# Reading an antibody interface, one change at a time

The target is a hemerythrin domain-containing protein from an unclassified Nocardioides, and the binder is an antibody Fv. Each binder chain is numbered sequentially from its own first residue.

Target sequence: MNEAPRDTTLAATTPMEALEREHQEVDAGLEYFVAHGIAGAPQLRTALAALRRHIFVEEECLFPMLQDPALRMPLFVMLTEHRDLWRTMEEIDAALDGEGSSDRLQALGRTLLAQLDRHNSKEEPIIYAHAATSLPPEAAASLTETIATIEVPAGWSPATDD

Starting binder, heavy-chain and light-chain: VH: EVQLVESGPGLVKPSETLSLTCTVSRFSIRRLYWTWIRQPPGKGLEWIGGINSVGITSYSSWAKSRVTISVDTSKNQFSLKLSSVTAADTAVYYCARLGLIPGFYIIQFGLWGQGTLVTVSS VL: DIQMTQSPSSLSASVGDRVTITCQSIKSIRFNSLGWYQQKPGKAPKLLIYEASSLQSGVPSRFSGSGSGTDFTLTISSLQPEDFATYYCAGIDFYTGKATFGQGTKVEIK

Co-folded model of the target and the binder:
């Protein structure tokens, strides 16, 4: 039975509230997978796609707009953690393709949740709180549209040390 | 397995520039934050400053006017230059990584070089 | 800059004793970005405790850290012969990456 969806027009909220909702949605999908094992693989795949898209929006759209010197070290930490999240997601993909055991896949899922908890607990009060007060209205509106519409280019990955 | 090794002259004349290089092996310097810490003989540890691979630096207040830290990603190295040295700059100099437990970013100095003594003397 | 005050500057203790070392910051340390380090003569410091209370891998469980905000404590529950060393706290400002070490505490055999 389809519940009438809670309003999915997150574009009516601030872009930071939309990004925080994406954190919650990713966490929920991963938690479902950890609780249900392989039966939750569709929710895991959806969560991974959402997380990859979320990281792309942050690195290519949000973080470049944040020029305050007080955010330099925090943003460096966020970028570093994004690479670690991405690596864990690649290991999950490999395990889903039959390169690992069901136990390994479950362990990777728990690892990703732990990484996200540490990442989001810093990102939300530091990066999102700062952006919510410092972005000009037109930049915030542009970001809201971007969150609603952008697709990740094929082959994109977080900034590398190459 | 990951190693940091300090190198450079052990003796520097007063008023000259102290110059050290830290070579990082088995880990890419393009990741994390790389620091210099010193210890004068018989005294405590003193943080100098650090740098990441894109050139974002932070320096202690006493270091700002005399210290330059730089990174060379092609050699997997970072360096320290301390200008206008005096006898007070005699110390063991350590490089250190602001480190991670694998998969988690931890804001502490988890990995250190063995240190190199630099003596400032005529 | 963060300013850290560590005490005592030295102490004498016997094997088996409980040892407590304190570290105070004038500025609250966010995200518990405080660590404890052990240094033996002629050696580089070694990280014992990170995030105020988390034990680094390979460090014996007799070491523990506690505290938050401005006041932090390192405890050695039962001192062993290999624990005679100098101990440092270090606070790191998450926003600037600036770090400050405490003055150190020398733990000597009684």
């Amino acid at each position: 039975m389809n519940e009438a969806p809670r309003d999915t027009t997150l574009a009516a909220t601030t872009p930071m509230e939309a990004l925080e909702r994406e954190h919650q949605e990713v966490d929920a999908g991963l938690e479902y997978f950890v609780a249900h094992g392989i039966a939750g693989a569709p929710q895991l795949r959806t969560a991974l796609a959402a997380l990859r898209r979320h990281i792309f929006v942050e690195e290519e759209c949000l973080f470049p707009m944040l020029q305050d010197p007080a955010l330099r070290m925090p943003l460096f930490v966020m970028l570093t953690e994004h690479r670690d999240l991405w690596r864990t997601m690649e290991e999950i993909d490999a395990a889903l393709d039959g390169e690992g055991s069901s136990d390994r896949l479950q362990a990777l899922g728990r690892t990703l949740l732990a990484q996200l908890d540490r990442h989001n607990s810093k990102e939300e009060p530091i990066i999102y709180a700062h952006a919510a007060t410092s972005l000009p209205p037109e930049a915030a509106a542009s970001l809201t549209e971007t969150i609603a519409t952008i697709e990740v280019p094929a082959g994109w990955s977080p900034a590398t040390d190459d | 397995e990951v190693q940091l090794v300090e190198s450079g002259p052990g003796l520097v004349k007063p008023s000259e520039t102290l110059s050290l290089t830290c070579t990082v092996s088995r880990f890419s310097i393009r990741r994390l934050y790389w620091t210099w810490i010193r210890q004068p003989p018989g005294k405590g540890l003193e943080w100098i400053g650090g740098i990441n691979s894109v050139g974002i630096t932070s320096y202690s207040s006493w270091a700002k006017s005399r210290v330059t830290i730089s990174v060379d990603t092609s050699k997997n190295q970072f360096s320290l230059k301390l200008s206008s040295v005096t006898a007070a700059d005699t110390a063991v100099y350590y490089c250190a990584r602001l480190g991670l437990i694998p998969g988690f970013y931890i804001i502490q100095f988890g990995l250190w070089g063995q240190g190199t003594l630099v003596t400032v003397s005529s | 800059d963060i300013q850290m005050t560590q005490s005592p500057s030295s102490l004498s203790a016997s094997v088996g004793d409980r040892v407590t070392i304190t570290c105070q910051s004038i500025k609250s340390i966010r995200f518990n970005s405080l660590g404890w380090y052990q240094q033996k003569p002629g050696k580089a410091p070694k990280l014992l405790i990170y995030e105020a209370s988390s034990l680094q891998s390979g460090v014996p469980s007799r070491f523990s850290g506690s505290g938050s905000g401005t006041d932090f404590t390192l405890t050695i529950s039962s001192l062993q012969p290999e624990d005679f060393a100098t101990y440092y706290c270090a606070g790191i400002d998450f926003y600037t990456g600036k770090a400050t070490f405490g003055q150190g505490t020398k733990v000597e055999i009684k």

Every structure and every outcome below is a model's prediction; nothing here has been measured in the laboratory.

## Heavy-chain loop 2 and light-chain loop 1

The first mutant, N52H/F31P, changes two loops of the starting design. Heavy-chain Asn52, in the second loop, rests against target Phe76. Light-chain Phe31, in the first loop, lies against target Lys122 and Ile126. Adding N52H/F31P to the binder should make binding weaker, so the starting design remains the best design so far. The model gives no dependable placement for either new side chain. Proline is smaller than phenylalanine and has no aromatic ring, which may cost contact at Ile126, but the two changes cannot be separated.

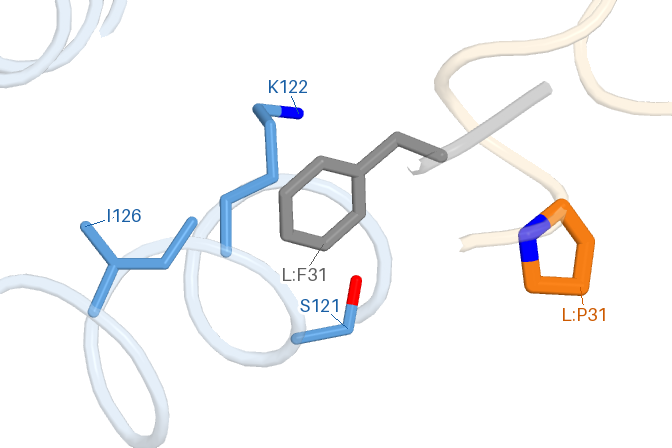
Close-up of light-chain F31P, with the old side chain in gray, the new one in orange and target residues Ser121, Lys122 and Ile126 in blue. Throughout, dashed lines are the polar contacts of just the one model drawn; the text counts only contacts that most of the models share.

The next mutant is heavy-chain I56F. Ile56 sits in the second loop and touches target Arg72. If I56F is engineered into this binder, the target is predicted to find it a looser partner, and the change is dropped. No trustworthy contacts can be read for Phe56. Phenylalanine is also nonpolar but bulkier, so a poorer fit beside Arg72 is a possible reason.

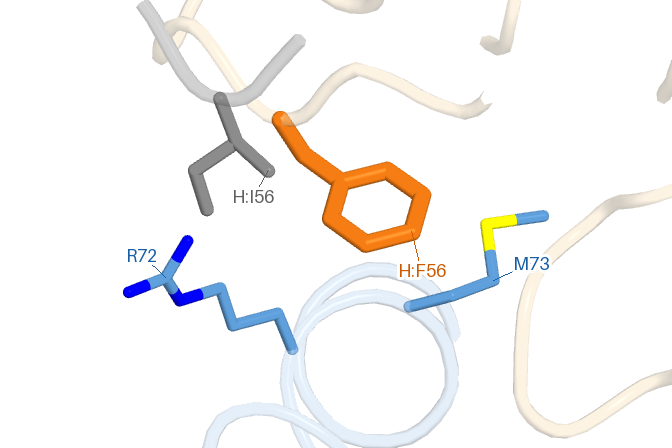
Close-up of heavy-chain I56F beside target residues Arg72 and Met73.

## The heavy-chain loops and light-chain position 51

Heavy-chain L32P alters the first loop. Leu32 makes only slight contact with target Phe76 and Thr80. Binding-wise, the L32P variant is predicted to be impaired, and the starting design stays in front. The pose of Pro32 is too uncertain to interpret. The old contacts are too small to explain much; proline restricts the backbone, so a disturbed loop is one plausible cause.

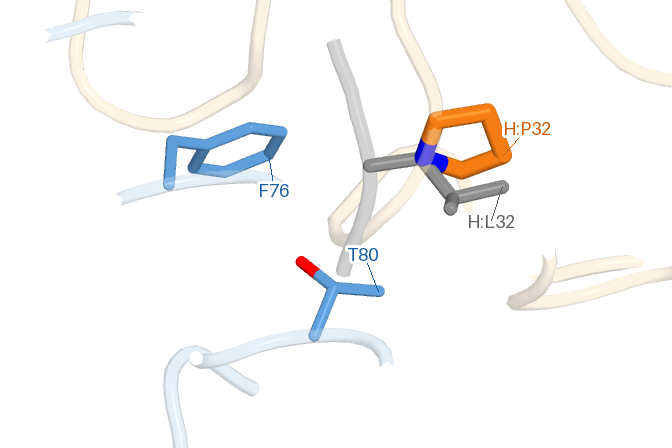
Close-up of heavy-chain L32P with target residues Phe76 and Thr80.

S28Y/Y105W pairs two heavy-chain changes. Ser28, in the first loop, just grazes target Asp161. Tyr105, in the third loop, lies against target Val77, while its backbone hydrogen-bonds to target Arg118. By the model's reckoning, the S28Y/Y105W variant is a weaker binder than the best design so far, and neither change is kept. Where the new side chains settle is unclear. Tryptophan is larger than tyrosine and may be too bulky near Val77, though Tyr28 could equally be responsible.

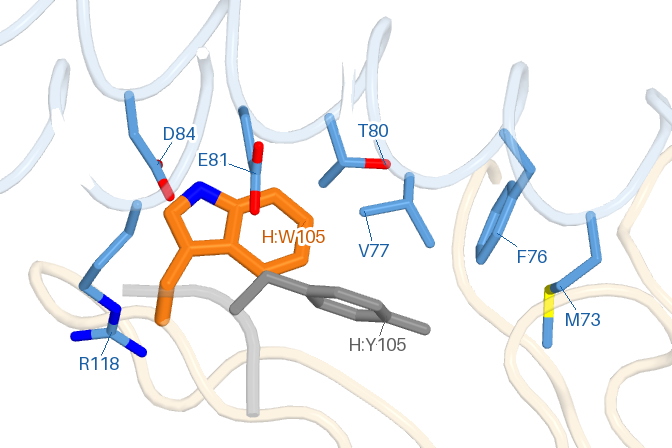
Close-up of heavy-chain Y105W with surrounding target residues including Val77, Thr80 and Arg118.

Heavy-chain I56K returns to the second loop, again starting from Ile56 and its contact with target Arg72. The I56K mutation is predicted to compromise affinity for the target, and Ile56 stays. The model does not settle on a position for the lysine. Lysine and Arg72 are both positively charged, so repulsion is a likely contributor.

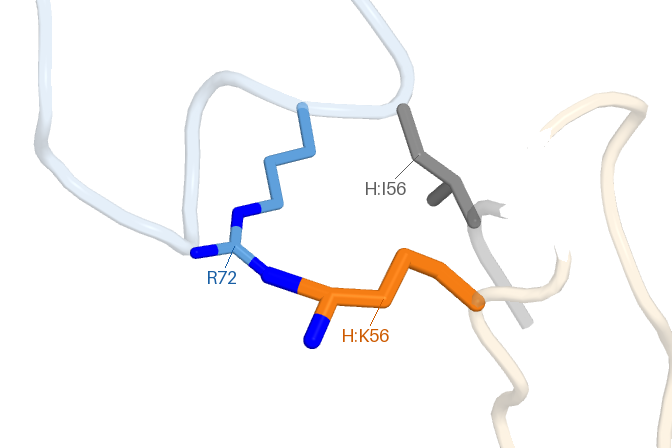
Close-up of heavy-chain I56K beside target residue Arg72.

R30H/E51Y touches both chains. Heavy-chain Arg30, in the first loop, contacts target Asp161, and its side chain hydrogen-bonds to that residue's backbone. Light-chain Glu51, in the second loop, forms a salt bridge with target Arg118. As a result of R30H/E51Y, predicted affinity decreases, and both original residues are retained. The new contacts cannot be assigned with confidence. Tyrosine is uncharged and cannot replace the salt bridge to Arg118, a probable part of the loss, but the share due to His30 is unknown.

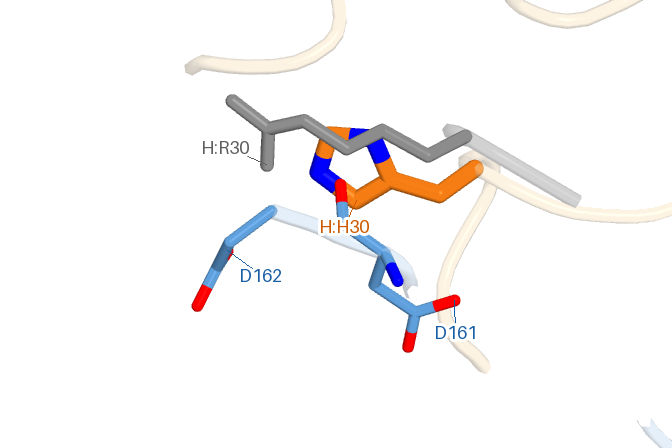
Close-up of heavy-chain R30H with target residues Asp161 and Asp162.

## Light-chain loop 3 and heavy-chain loop 1

Light-chain F94R changes the third loop. Phe94 touches target Pro74, Val77, Lys122 and Ile126, a mostly nonpolar patch with one positive charge. Adding F94R to the binder should make binding weaker, and Phe94 is kept. The model finds no convincing pose for this mutant. Arginine brings a positive charge close to Lys122 and gives up a nonpolar ring, both of which may count against it.

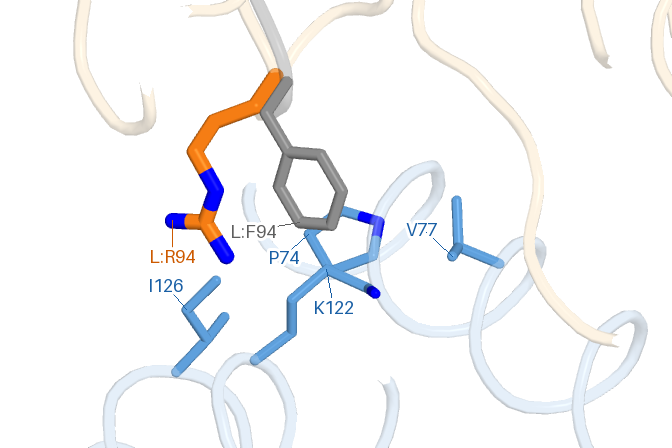
Close-up of light-chain F94R, laid onto the earlier design's pose, with target residues Pro74, Val77, Lys122 and Ile126.

Heavy-chain R31P changes a first-loop residue with mixed surroundings. Arg31 forms a salt bridge with target Asp84 but also lies close to target Arg87, which carries the same charge. If R31P is engineered into this binder, the target is predicted to find it a looser partner, so the starting design is still the best design so far. The pose around Pro31 is not reliable. Proline has no charge with which to hold Asp84, and that loss may outweigh any relief from Arg87.

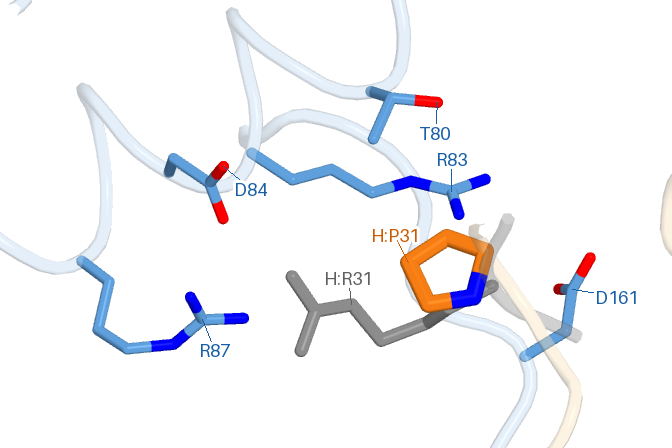
Close-up of heavy-chain R31P with nearby target residues including Asp84 and Arg87.

## Heavy-chain loop 3 and its surroundings

Heavy-chain Y105L takes up the third-loop residue that lies against target Val77 and hydrogen-bonds through its backbone to target Arg118. Binding-wise, the Y105L variant is predicted to be greatly improved, and it becomes the best design so far. Leu105 reaches both Val77 and Thr80, and the backbone hydrogen bond to Arg118 survives. Elsewhere, heavy-chain Arg30 loses its hydrogen bond to the backbone of Asp161. A smaller, fully nonpolar side chain probably suits the ground beside Val77 better.

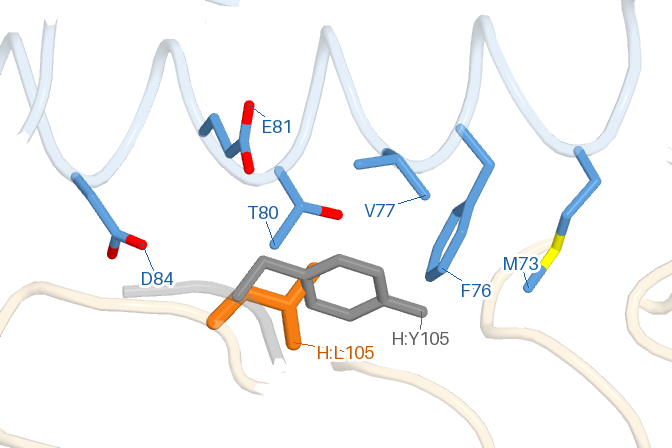
Close-up of heavy-chain Y105L with surrounding target residues including Val77 and Thr80.

Heavy-chain L100P is built on the Leu105 design. Leu100 lies near the start of the third loop and has no steady contact with the target. By the model's reckoning, the L100P variant is a much weaker binder than the best design so far, and Leu100 stays. Nothing dependable can be said about the new pose. The contacts do not explain so large a drop; proline's restriction of the backbone may disturb the loop.

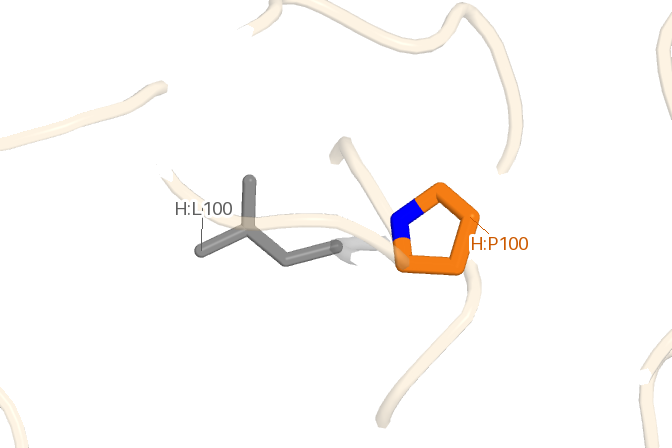
Close-up of heavy-chain L100P, laid onto the earlier design's pose, where no target residue is close enough to be drawn.

Heavy-chain R30Y changes the first loop. In the Leu105 design, Arg30 still lies against target Asp161, without the earlier hydrogen bond. The R30Y mutation is predicted to compromise affinity for the target, and it is set aside. Tyr30 only brushes Thr160 and Asp161, while heavy-chain Arg31 no longer sits close to the like-charged Arg87. Tyrosine lacks the positive charge that suits Asp161, which is a likely reason for the loss.

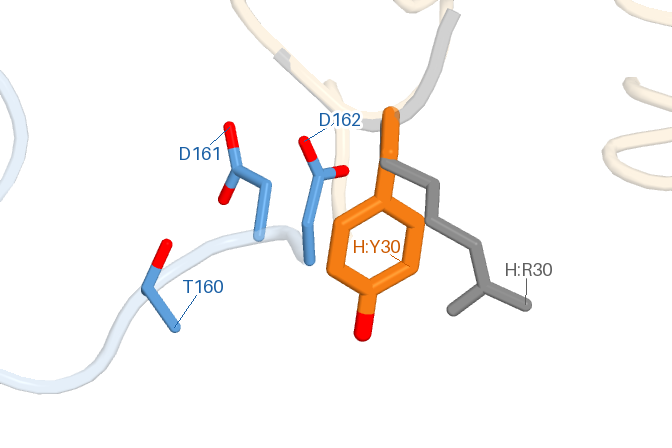
Close-up of heavy-chain R30Y with target residues Thr160, Asp161 and Asp162.

Heavy-chain I107W lies further along the third loop, where Ile107 makes slight contact with target Val77. As a result of I107W, predicted affinity increases, and the change joins Y105L in the best design so far. Trp107 contacts Val77 and Thr80 and hydrogen-bonds to Glu81. Around it, heavy-chain Arg31 regains its salt bridge with Asp84, Tyr33 touches Phe76 and Leu105 touches Glu81, whereas Phe104 gives up Thr111, Ala114 and Gln115. Tryptophan's larger surface and its ability to hydrogen-bond plausibly account for the gain.

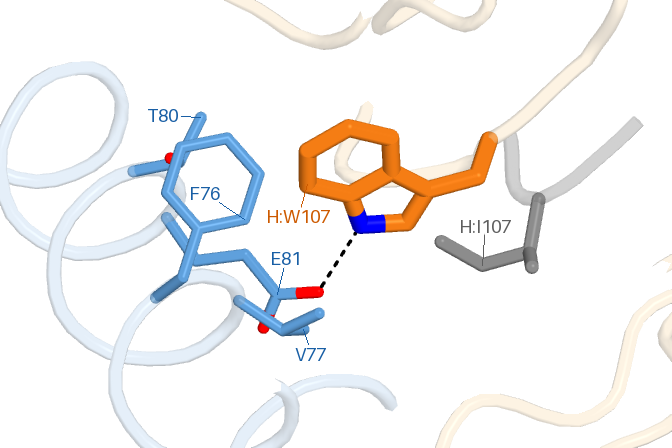
Close-up of heavy-chain I107W with target residues Phe76, Val77, Thr80 and Glu81.

L100R/F31N joins a heavy-chain and a light-chain change. Heavy-chain Leu100 now has faint contact with target Thr80 and Asp84. Light-chain Phe31 covers target Ser121, Lys122, Pro125 and Ile126. Adding L100R/F31N to the binder should make binding much weaker, and neither change is carried forward. The model leaves both new side chains without a clear position. Asparagine is smaller and more polar than phenylalanine, so it may serve Pro125 and Ile126 less well, but this mutant cannot say which change does the damage.

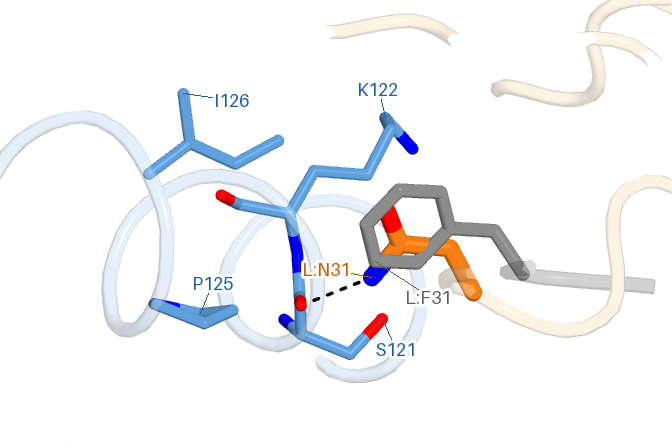
Close-up of light-chain F31N with target residues Ser121, Lys122, Pro125 and Ile126.

## Heavy-chain loop 2 and light-chain loop 3

I56L/F94L places leucine in two loops. Heavy-chain Ile56 touches target Arg72, and light-chain Phe94, in the current pose, touches only target Lys122. If I56L/F94L is engineered into this binder, the target is predicted to find it a much tighter partner, and both changes enter the best design so far. Leu56 reaches Arg72, Met73 and Phe76; Leu94 reaches Val77 and Lys122; light-chain Tyr95 gains Pro74. Heavy-chain Arg31 loses its salt bridge with Asp84. The wider nonpolar contact probably helps, but the gain belongs to the pair.

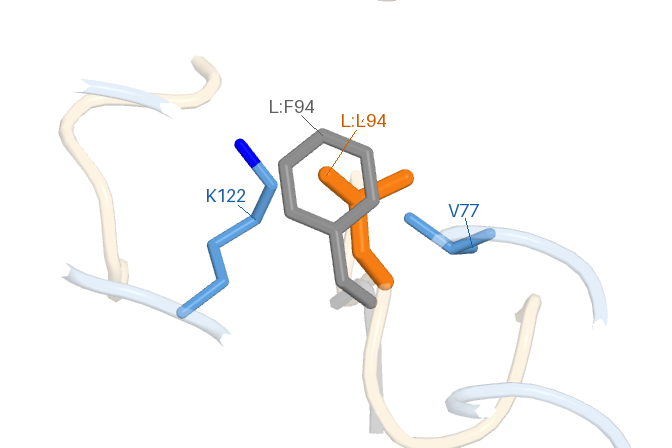
Close-up of light-chain F94L with target residues Val77 and Lys122.

Heavy-chain L56F tests the second loop in this new setting, where Leu56 covers target Arg72, Met73 and Phe76. Binding-wise, the L56F variant is predicted to be impaired, and Leu56 remains. Phe56 keeps Arg72 and Met73 but loses Phe76. Heavy-chain Arg31 recovers its salt bridge with Asp84 and also touches Asp161, yet the outcome is still a loss. The bulkier ring may simply fit this spot less well.

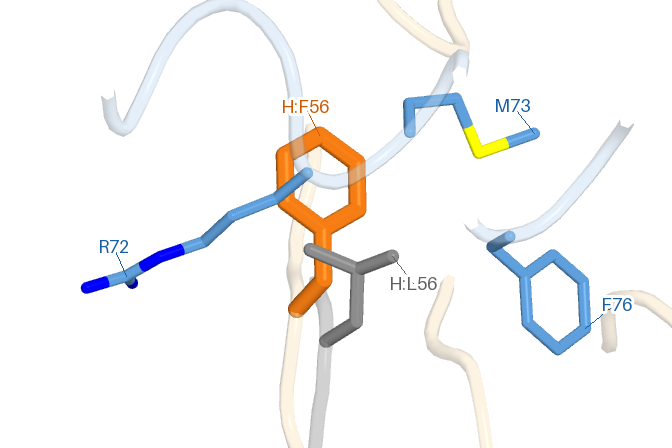
Close-up of heavy-chain L56F with target residues Arg72, Met73 and Phe76.

## Heavy-chain loop 3, positions 100 to 107

G103S/W107F makes two changes in the third loop. Heavy-chain Gly103 hydrogen-bonds through its backbone to target Gln115. Trp107 lies against target Val77 and Thr80 and hydrogen-bonds to Glu81. By the model's reckoning, the G103S/W107F variant is a much weaker binder than the best design so far, and both original residues stay. The new arrangement is not well enough defined to describe. Phenylalanine is aromatic but its side chain cannot hydrogen-bond to Glu81, a possible cause; the part played by Ser103 remains open.

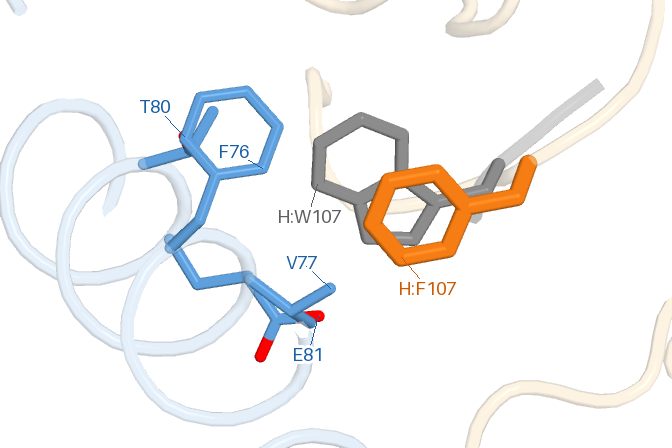
Close-up of heavy-chain W107F, laid onto the earlier design's pose, with target residues Phe76, Val77, Thr80 and Glu81.

Heavy-chain L100R now appears alone. Leu100 has only light contact with target Thr80 and Asp84. The L100R mutation is predicted to compromise affinity for the target severely, and Leu100 is kept. Arg100 grazes Asp84 and no longer meets Thr80. An opposite charge near Asp84 might be expected to help, so the contacts do not explain this result.

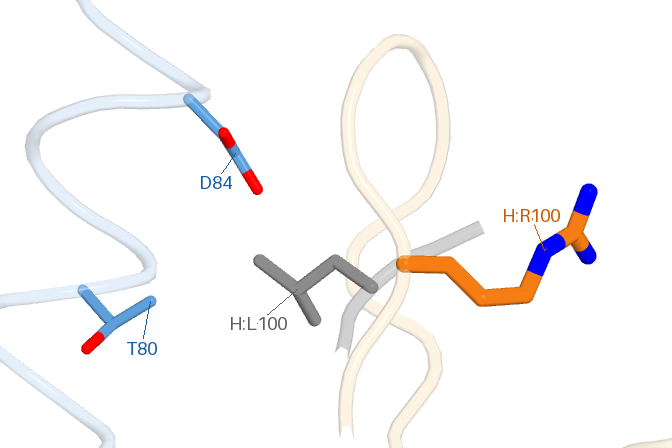
Close-up of heavy-chain L100R with target residues Thr80 and Asp84.

The best design overall is therefore the I56L/F94L mutant, which carries heavy-chain I56L, Y105L and I107W together with light-chain F94L. It is predicted to bind far better than the starting design.

Final binder, heavy-chain and light-chain: VH: EVQLVESGPGLVKPSETLSLTCTVSRFSIRRLYWTWIRQPPGKGLEWIGGINSVGLTSYSSWAKSRVTISVDTSKNQFSLKLSSVTAADTAVYYCARLGLIPGFLIWQFGLWGQGTLVTVSS VL: DIQMTQSPSSLSASVGDRVTITCQSIKSIRFNSLGWYQQKPGKAPKLLIYEASSLQSGVPSRFSGSGSGTDFTLTISSLQPEDFATYYCAGIDLYTGKATFGQGTKVEIK

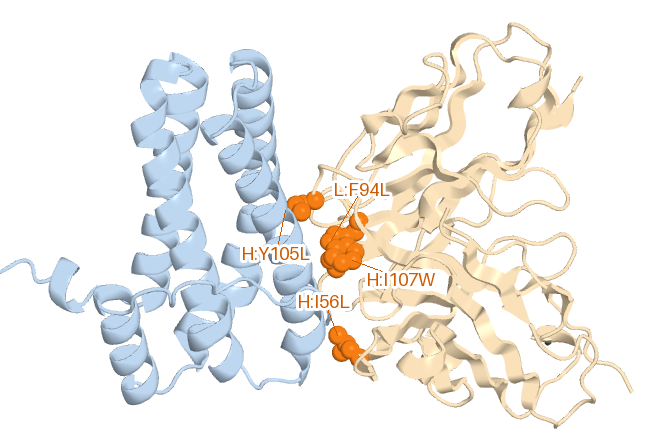
The whole final complex, with the target in pale blue, the binder in pale orange and the side chains that differ from the start as orange spheres.

## What this target wants from a binder

The predictions favor a nonpolar centre in the third heavy-chain loop. At position 105, leucine gives a large gain by itself, while tryptophan loses alongside S28Y. At position 107, tryptophan gains by itself, meeting target Val77, Thr80 and Glu81; phenylalanine loses there, though only in company with G103S. Gly103 is best left alone, with that same doubt. Leu100 deserves protection despite its faint contacts, since proline and arginine each bring a large predicted loss on their own.

At heavy-chain position 56, beside target Arg72, Met73 and Phe76, a medium-sized nonpolar side chain is favored. Phenylalanine loses in two different settings, and lysine loses too. Leucine is present in a large gain, but shares it with light-chain F94L. At light-chain position 94, near Lys122, the same pair supports leucine, and arginine is to be avoided.

In the first heavy-chain loop, arginine at position 30 suits target Asp161: tyrosine loses alone, and histidine loses alongside E51Y. Arg31 is also worth keeping, as proline loses there, although its salt bridge with Asp84 comes and goes and is absent from the final design. Proline is disfavored at position 32 as well.

The light chain appears to want an aromatic residue at position 31, against Lys122 and Ile126, and an acidic one at position 51, facing Arg118. The evidence for both is weaker, because every change tried there came with another. The same caution applies to keeping heavy-chain Asn52 against Phe76.